# Nanobody variants against a cyanobacterial IS200/IS605 family transposase

A histidine on a β-strand marks the site examined here on the IS200/IS605 family transposase from Cyanophyceae. A valine and an isoleucine follow it along the strand, and a helix of mixed polar and nonpolar residues lies nearby.

Target sequence: MRQNFTQLYVHLVWATWDRSPLITLDIQEPLYNVMVYECQQMGCHVIAIGGIEDHVHLLVGFPATVAIASLVQQIKGSSSHSVAYQIKPNTFFKWQGGYAALTVNSQDLNSVATYIQHQADHHHKQTHVLSWELP

Starting nanobody: EVQLVESGGGVVQPGGSLRLSCAASGFTFSDYYMYWYRQAAGIERELIASIDTDGDPLYVDSVKGRFTISRDNSENTMYLQMNSLRAEDTGLYYCAALNSGRGSRGPNLYWGQGTLVTVSS

Predicted starting complex, target first:
């Protein structure tokens, strides 16, 4: 069988429970490590990850065999478990149900990646792009 | 303790070639995504290529077909082969590393100091 050519990119966004500022500086780095790990295990290519205390942005390239709902479920489940049992036990941490998934054109990869990398700056300056955020 | 050191930048004529290297230390290199970014004067850093832990590359449209990213895990080094260089490729080229290893502490996007590439006629 001939190999397929795909350029499939998605911008994913989800929030902490009740938009509470649960992603503190001491858990952000190991929390993101779990998310990057889960993406790699599912055959996705992480392009950018970022966020602030109450939500996460993730930009990935993904294979045609990956269901986006399954990817998000795995990332959210594994990461919340890691916070509860490894990163900061005895601290309330829970994701809000739901997520946003937005297709990304290959021509926009840089602008979306840059946006994700500077999330705190965008929210502070009120320059965030509403179509790239949770409704 | 994490160090990323770029080298191989220089001055080249349009249509020429350069090979950049990013030597890494202070972490398990094979567990990291590696990235090349560039920064032209007056603009933000932009992603140009990445390579995952399996060696699978990703390129932005402006460099596809001209640039090749690769990694050598035995030498803890990532490379960028740049061919058919154009004036708009001029800039400071940074390598970056993102941890994808399970159980690692501190999965940060680490940056090198950059190596300058100038494409001038």
């Amino acid at each position: 069988m001939r190999q397929n050519f795909t350029q499939l990119y998605v911008h994913l966004v989800w929030a902490t429970w009740d938009r509470s500022p649960l992603i503190t500086l001491d858990i952000q780095e190991p929390l993101y490590n779990v998310m990057v790990y889960e993406c790699q295990q599912m055959g996705c290519h992480v392009i950018a990850i970022g966020g602030i205390e109450d939500h996460v942005h993730l930009l990935v390239g993904f294979p045609a065999t990956v269901a986006i709902a399954s990817l998000v479920q795995q990332i959210k489940g594994s990461s919340s478990h890691s916070v509860a049992y490894q990163i900061k036990p005895n601290t309330f941490f829970k994701w809000q149900g739901g997520y946003a998934a937005l297709t990304v054109n290959s021509q926009d990869l840089n602008s979306v990646a840059t946006y994700i990398q500077h999330q705190a700056d965008h929210h502070h300056k009120q320059t965030h792009v509403l179509s790239w955020e949770l409704p | 303790e994490v160090q990323l050191v770029e080298s191989g930048g220089g001055v080249v004529q349009p249509g020429g070639s350069l090979r950049l290297s990013c030597a890494a230390s202070g972490f398990t290199f094979s567990d990291y995504y590696m990235y090349w970014y560039r920064q032209a004067a007056g603009i933000e850093r932009e992603l140009i290529a990445s390579i995952d832990t399996d060696g699978d590359p990703l390129y932005v449209d402006s460099v596809k077909g001209r640039f090749t990213i690769s990694r050598d895990n035995s030498e803890n080094t990532m490379y960028l082969q740049m061919n058919s260089l154009r004036a708009e490729d001029t800039g400071l080229y940074y390598c970056a590393a993102l941890n994808s290893g399970r159980g690692s502490r501190g999965p940060n996007l680490y940056w090198g100091q950059g190596t300058l590439v100038t494409v001038s006629s």

Numbering is sequential along each chain and follows no antibody scheme. All structures and effects on binding are computed, not measured.

In the starting model, the binder's CDR1 and CDR2 loops cover the target strand at H45, V46 and I47. CDR3 lies along the target helix running from E29 to Q40, and the framework meets target residues between S106 and Q117. Each variant is built on and compared with the best design so far, called the working design.

## 1. D52M + D54N

D52M + D54N is predicted to impair binding severely. Binder D52 rests against target H45, while D54 has no stable contact, and the variant cannot be placed reliably on the target. Methionine may be too long or too nonpolar beside the histidine, but the two effects are not separated.

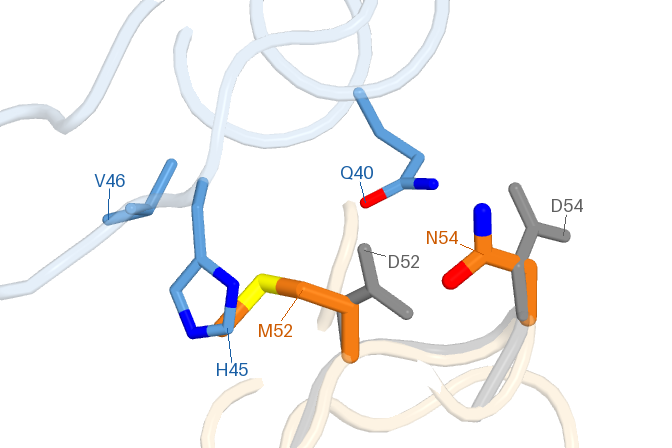
D52M + D54N laid onto the earlier pose, with old side chains in gray, new ones in orange and target Q40, H45 and V46 in blue. The close-ups each come from a single predicted structure, whose polar contacts are dashed; the description keeps to bonds found in a majority of the models.

## 2. S100T + N108G

With S100T + N108G, predicted affinity falls. Binder S100 only grazes the target helix, whereas T100 meets target V36 and hydrogen-bonds to Q40. G108 trades the asparagine's packing against target E29 for a backbone hydrogen bond. The framework also gains contacts, so the lost side chain or a crowded threonine may outweigh these additions.

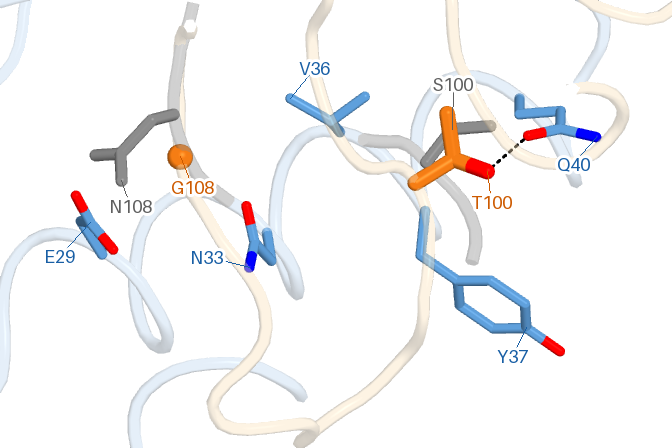
S100T + N108G beside target E29, N33, V36, Y37 and Q40.

## 3. Y35W + P57T

The calculation strongly disfavors Y35W + P57T. Binder Y35 hydrogen-bonds to the backbone of target V46 and leans on I47, while P57 only brushes target H45. No dependable complex emerges for the variant. Tryptophan is larger and lacks the hydroxyl, which could upset the fit against the strand, though removing the proline may also matter.

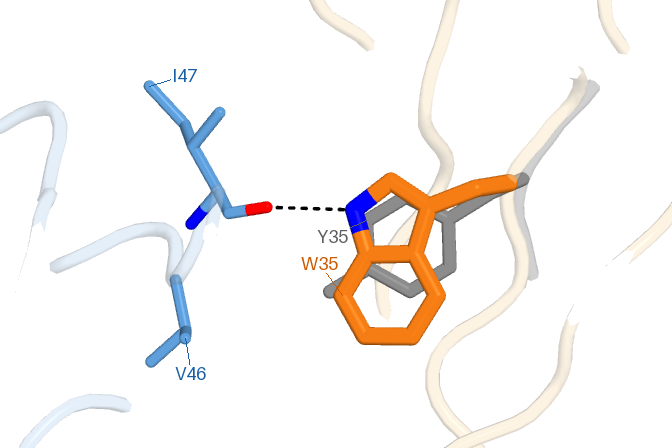
Y35W with target V46 and I47.

## 4. S50G + L58I

The modelled interface deteriorates sharply with S50G + L58I, leaving the binder's position uncertain. In the working design, S50 hydrogen-bonds to target H45, and L58 lies across target Y9, H45 and I47. Glycine removes the hydroxyl and isoleucine branches closer to the backbone, so either could disturb the fit around the histidine.

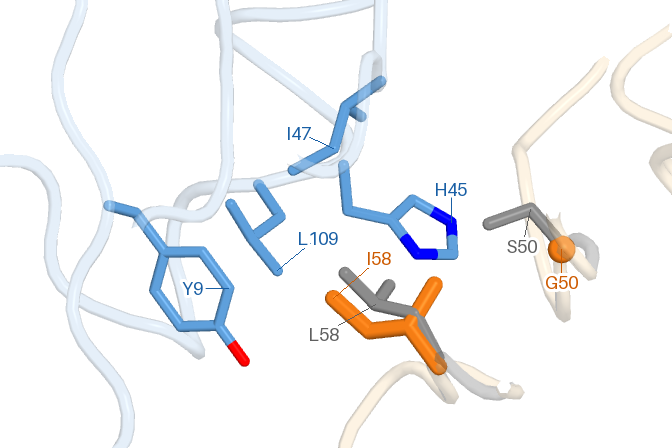
S50G + L58I on the earlier pose, near target Y9, H45, I47 and L109.

## 5. S100V + P107A

S100V + P107A is expected to hurt considerably. Both original binder residues make only glancing contact with the target helix, and the variant has no trustworthy placement, so contacts do not explain the loss. A branched valine or the removal of a rigid proline may reshape CDR3.

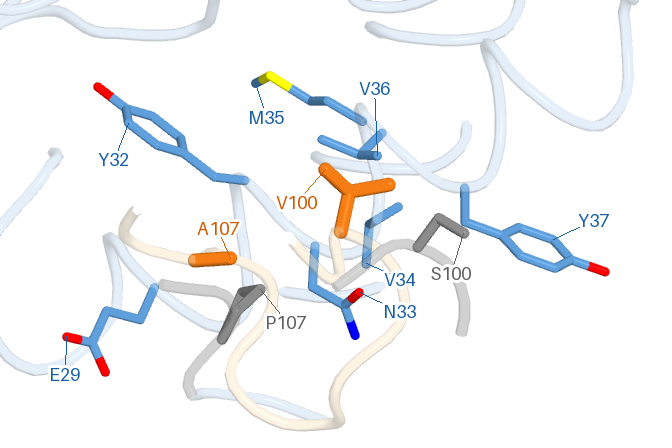
S100V + P107A on the earlier pose, along target E29, N33, V36 and Y37.

## 6. L98V + R102V

Predicted affinity falls steeply for L98V + R102V, and no convincing bound arrangement is found. Binder L98 sits in a nonpolar patch formed by target V36, V46 and I49, and R102 lies against target Y37. Valine is shorter than either and may fail to reach one or both surfaces.

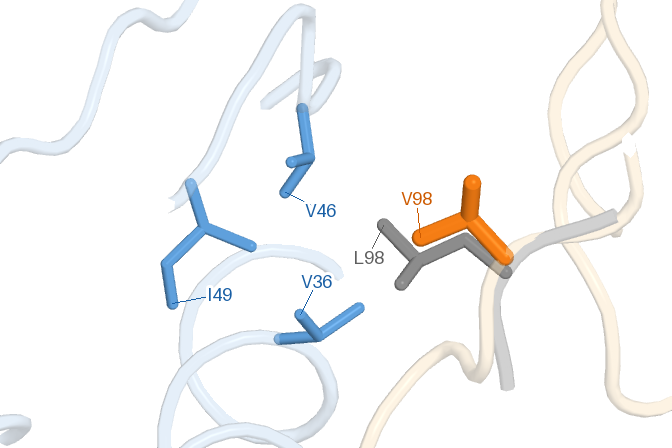
L98V on the earlier pose, facing target V36, V46 and I49.

## 7. T53L + N99Y

T53L + N99Y is predicted to improve binding and replaces the start as the working design. Binder position 53 exchanges a hydrogen bond to target Q40 for packing against it, while Y99 keeps the asparagine's contact with target N33. Larger side chains may cover these helix residues better, although neither mutation can be credited alone.

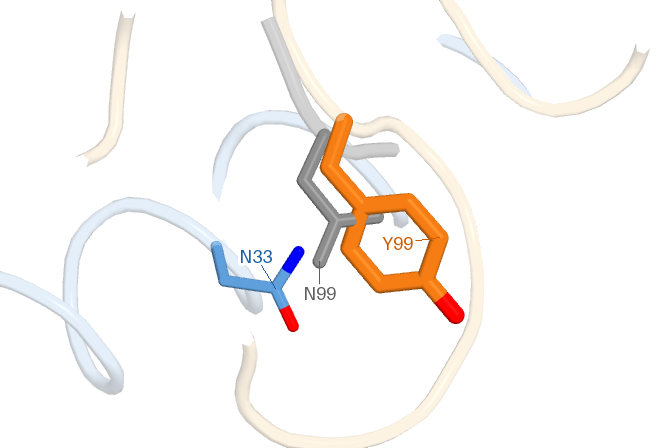
N99Y next to target N33.

## 8. S50T + I51Y + Y99N

S50T + I51Y + Y99N is heavily disfavored by the calculation, which cannot settle on a complex. The mutations alter the binder serine bonded to target H45, enlarge a neighbor that scarcely reaches H45, and remove the tyrosine lying on target N33. Crowding in CDR2 is plausible, since N99 is compatible with the starting pose.

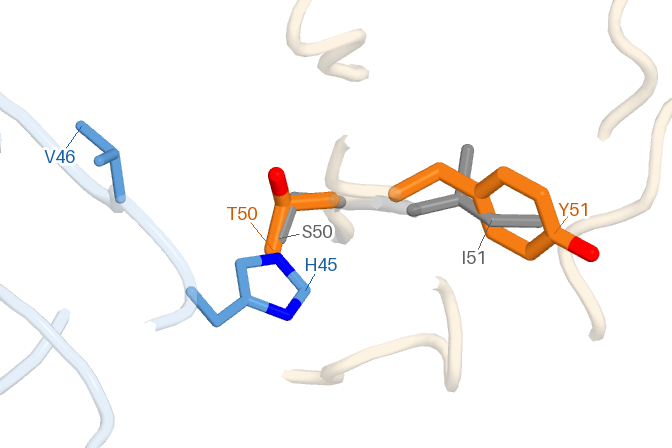
S50T + I51Y on the earlier pose, by target H45 and V46.

## 9. L58Y + S100F

L58Y + S100F is expected to hurt greatly and yields no reliable binding mode. Binder L58 fits against target Y9, H45 and I47, and S100 contacts target Q40 in the current working design. One or both spaces may be too tight for an aromatic ring.

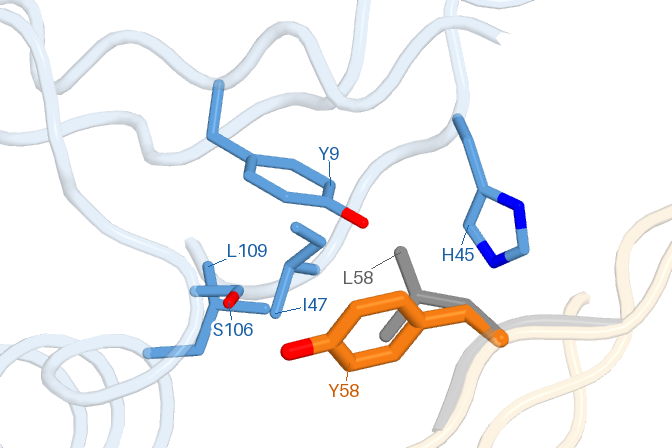
L58Y on the earlier pose, among target Y9, H45, I47, S106 and L109.

## 10. D52Q + L53S

With D52Q + L53S, the modelled interface deteriorates. Binder Q52 stays against target H45 and adds a hydrogen bond to the C44 backbone, but S53 largely loses the leucine's contact with target Q40. Binder Y33 also leaves target V36. The lost packing appears to outweigh new hydrogen bonds here and elsewhere.

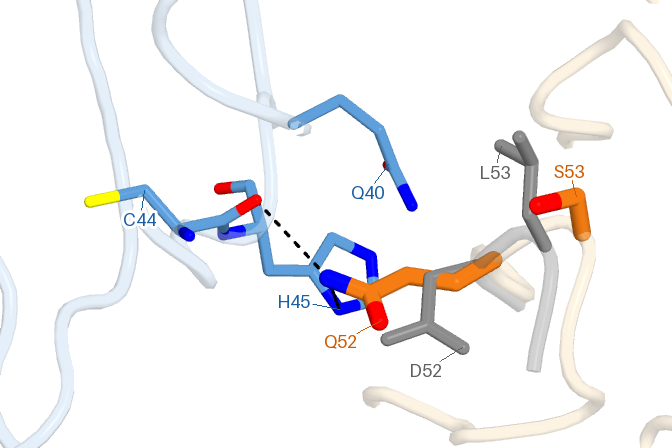
D52Q + L53S with target Q40, C44 and H45.

## 11. N108D

N108D alone causes a large fall in predicted affinity. Binder N108 rests against target E29 and Y32, whereas the aspartate variant has no well-defined placement. Because the side chain keeps nearly the same shape, repulsion between its new negative charge and E29 is a likely cause.

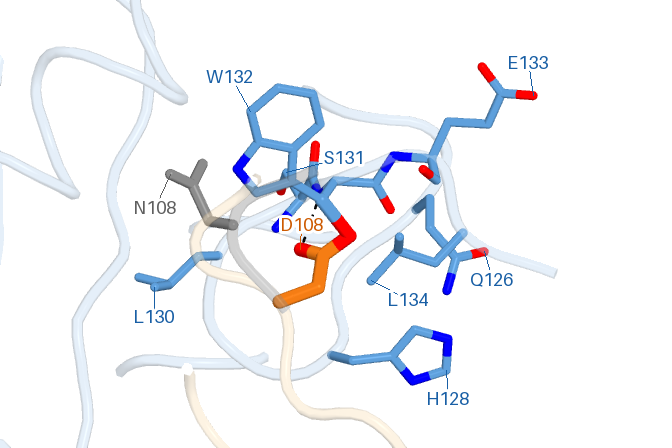
N108D with target Q126, H128, L130, W132 and E133.

## 12. S100F + G106N

S100F + G106N is predicted to impair binding markedly, and the complex is left unresolved. Binder S100 contacts target Q40, while G106 just skims target E29. This repeated loss with phenylalanine suggests limited room at position 100, though the loop may also need its flexible glycine.

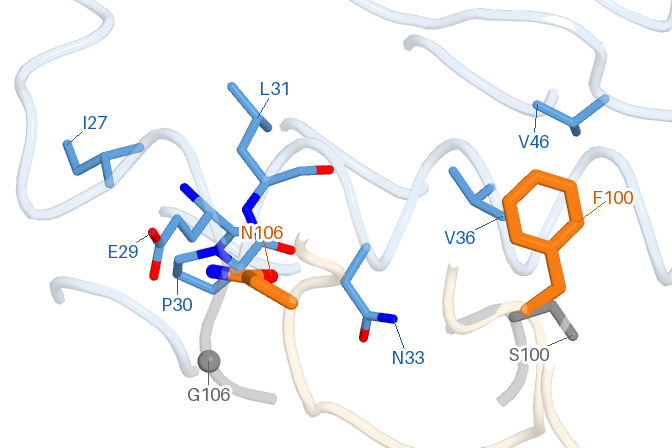
S100F + G106N on the earlier pose, near target E29, P30, N33 and V36.

## 13. S50Q

The calculation strongly disfavors S50Q. Binder S50 hydrogen-bonds to target H45, and with glutamine the binder no longer docks convincingly. Glutamine can also form hydrogen bonds, so its length is the probable problem. Together with the glycine and threonine variants, this suggests a space closely fitted to serine.

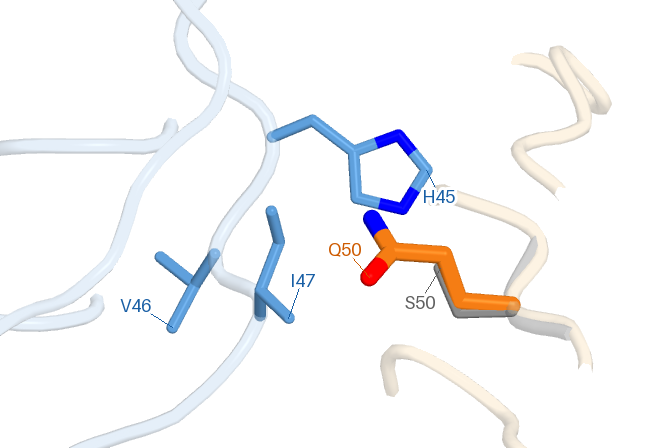
S50Q on the earlier pose, against target H45, V46 and I47.

## 14. D52N + S100A + L109P

Predicted affinity rises with D52N + S100A + L109P, and all three mutations enter the working design. Binder N52 and A100 retain contact with target H45 and Q40 respectively, while P109 loses a marginal contact with target Q117. Q40 gains hydrogen bonds from binder Y33, D54 and the L53 backbone, although some contacts with target E29, I47 and N110 disappear. A neutral amide and a small nonpolar residue may let the loops settle around Q40, but no contribution is isolated.

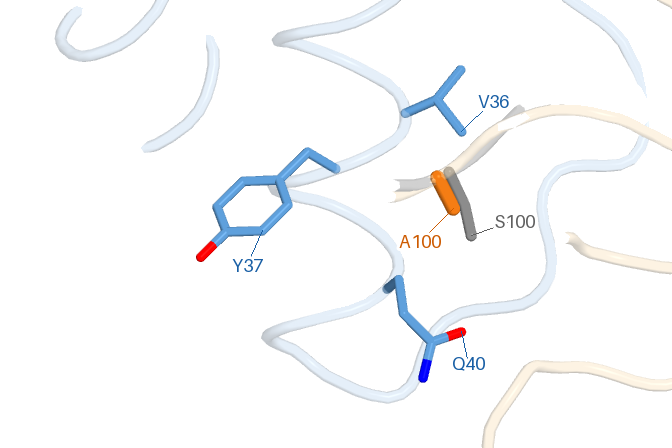
S100A beside target V36, Y37 and Q40.

## 15. Y33L

Y33L is expected to help and is carried forward. Binder Y33 touches target V36, Q40, H45 and V46 and hydrogen-bonds to the Q40 and C44 backbones, whereas leucine keeps only the V46 contact. Elsewhere, binder D61 gains a hydrogen bond to target Q7, while binder D56 and L98 lose contacts. These changes do not readily explain the gain; the smaller leucine may relieve crowding between helix and strand.

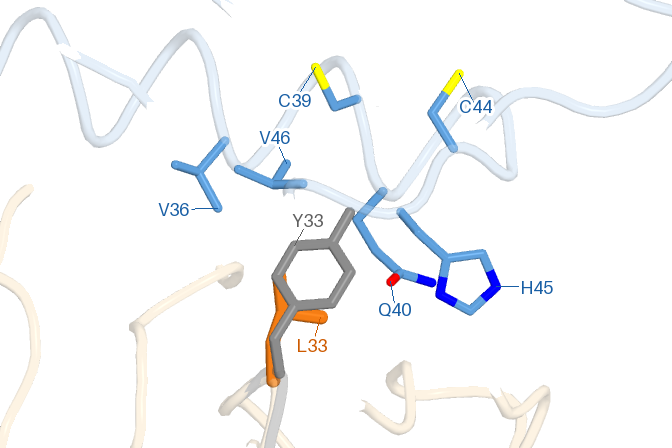
Y33L among target V36, Q40, C44, H45 and V46.

## 16. G103Y + P109W

The modelled interface improves with G103Y + P109W, which becomes the working design. Binder G103 hardly reaches target N33, but Y103 lies against target P30 and I87, nonpolar partners suited to an aromatic ring. W109, like the proline, has no persistent target contact. The tyrosine is thus the likelier contributor, though it is not tested alone and binder D56 also gains a hydrogen bond to target H45.

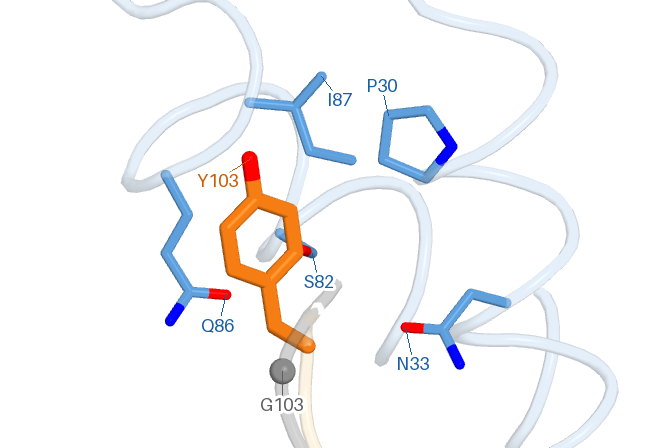
G103Y with target P30, N33, S82, Q86 and I87.

## 17. L53Y + Y59V

L53Y + Y59V is predicted to impair binding. Binder Y53 still meets target Q40, and V59 gives up only a faint contact with target Y9. Farther away, binder Y103 leaves target P30 and I87, and R105 loses its hydrogen bond to the I87 backbone. An indirect shift of CDR3 may explain the loss, despite a regained bond between binder S50 and target H45.

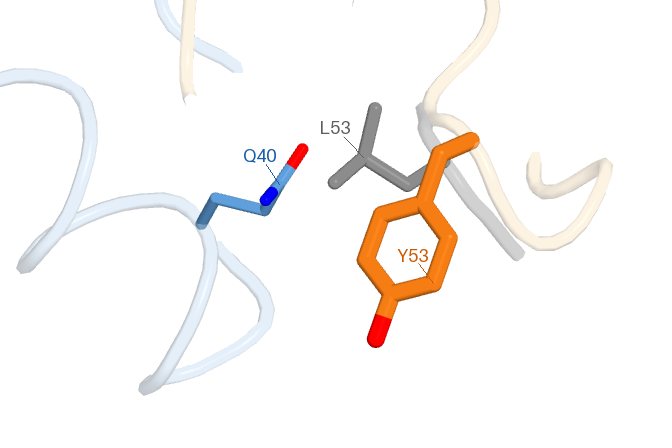
L53Y next to target Q40.

## 18. L58M + G101F + Y103A

L58M + G101F + Y103A lowers predicted affinity. Binder M58 keeps target H45 and I47 and adds Y9, and F101 preserves the backbone hydrogen bond to target N33. A103, however, no longer reaches target P30 and I87, and binder E44 releases target H118. Removal of the ring at 103 is a plausible cause, but the other mutations may contribute.

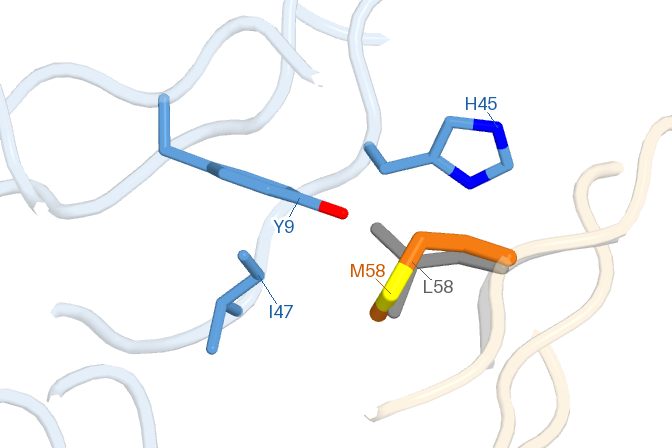
L58M against target Y9, H45 and I47.

## The resulting design

The best design overall is variant 16, whose confidently modelled interface is predicted to be far better than the starting one. It differs from the start by Y33L + D52N + T53L + N99Y + S100A + G103Y + L109W.

Final sequence: EVQLVESGGGVVQPGGSLRLSCAASGFTFSDYLMYWYRQAAGIERELIASINLDGDPLYVDSVKGRFTISRDNSENTMYLQMNSLRAEDTGLYYCAALYAGRYSRGPNWYWGQGTLVTVSS

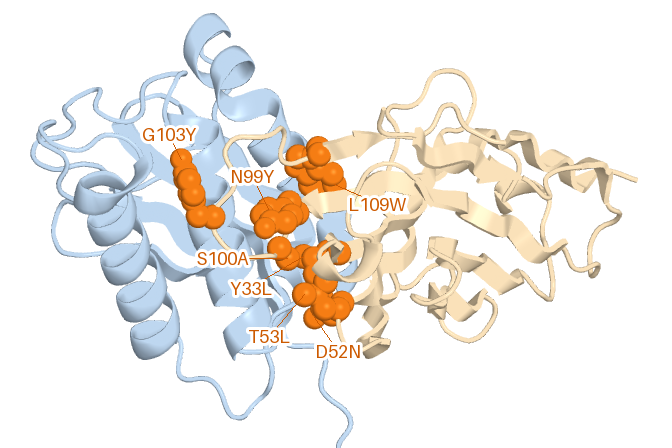
The final complex, with the target in pale blue, the binder in pale orange and side chains that differ from the start as orange spheres.

## What the target wants from a binder

At the target strand, the predictions favor compact polar residues around H45, namely binder S50, N52 and D56, although the serine's hydrogen bond is absent from the final model. Binder leucines at 33, 58 and 98 cover target V36, V46 and I47, and binder Y35 bonds to the strand backbone.

Along the helix, the favored combination places binder L53 and a small A100 against target Q40, Y99 against target N33, and R102 against target Y37. An aromatic Y103 extends the interface to target P30 and I87, and a neutral N108 faces target E29. Framework residues E44, L47 and D61 add hydrogen bonds to target H118, N110 and S106 respectively.

The clearest changes to avoid, each tested alone, are a longer side chain at binder position 50 and a negative charge at 108. Combined mutations also argue, less directly, against branched or aromatic residues at 100 and against replacing Y35, L58 or L98. Overall, the predictions favor side chains sized to the available space over those that merely add contacts.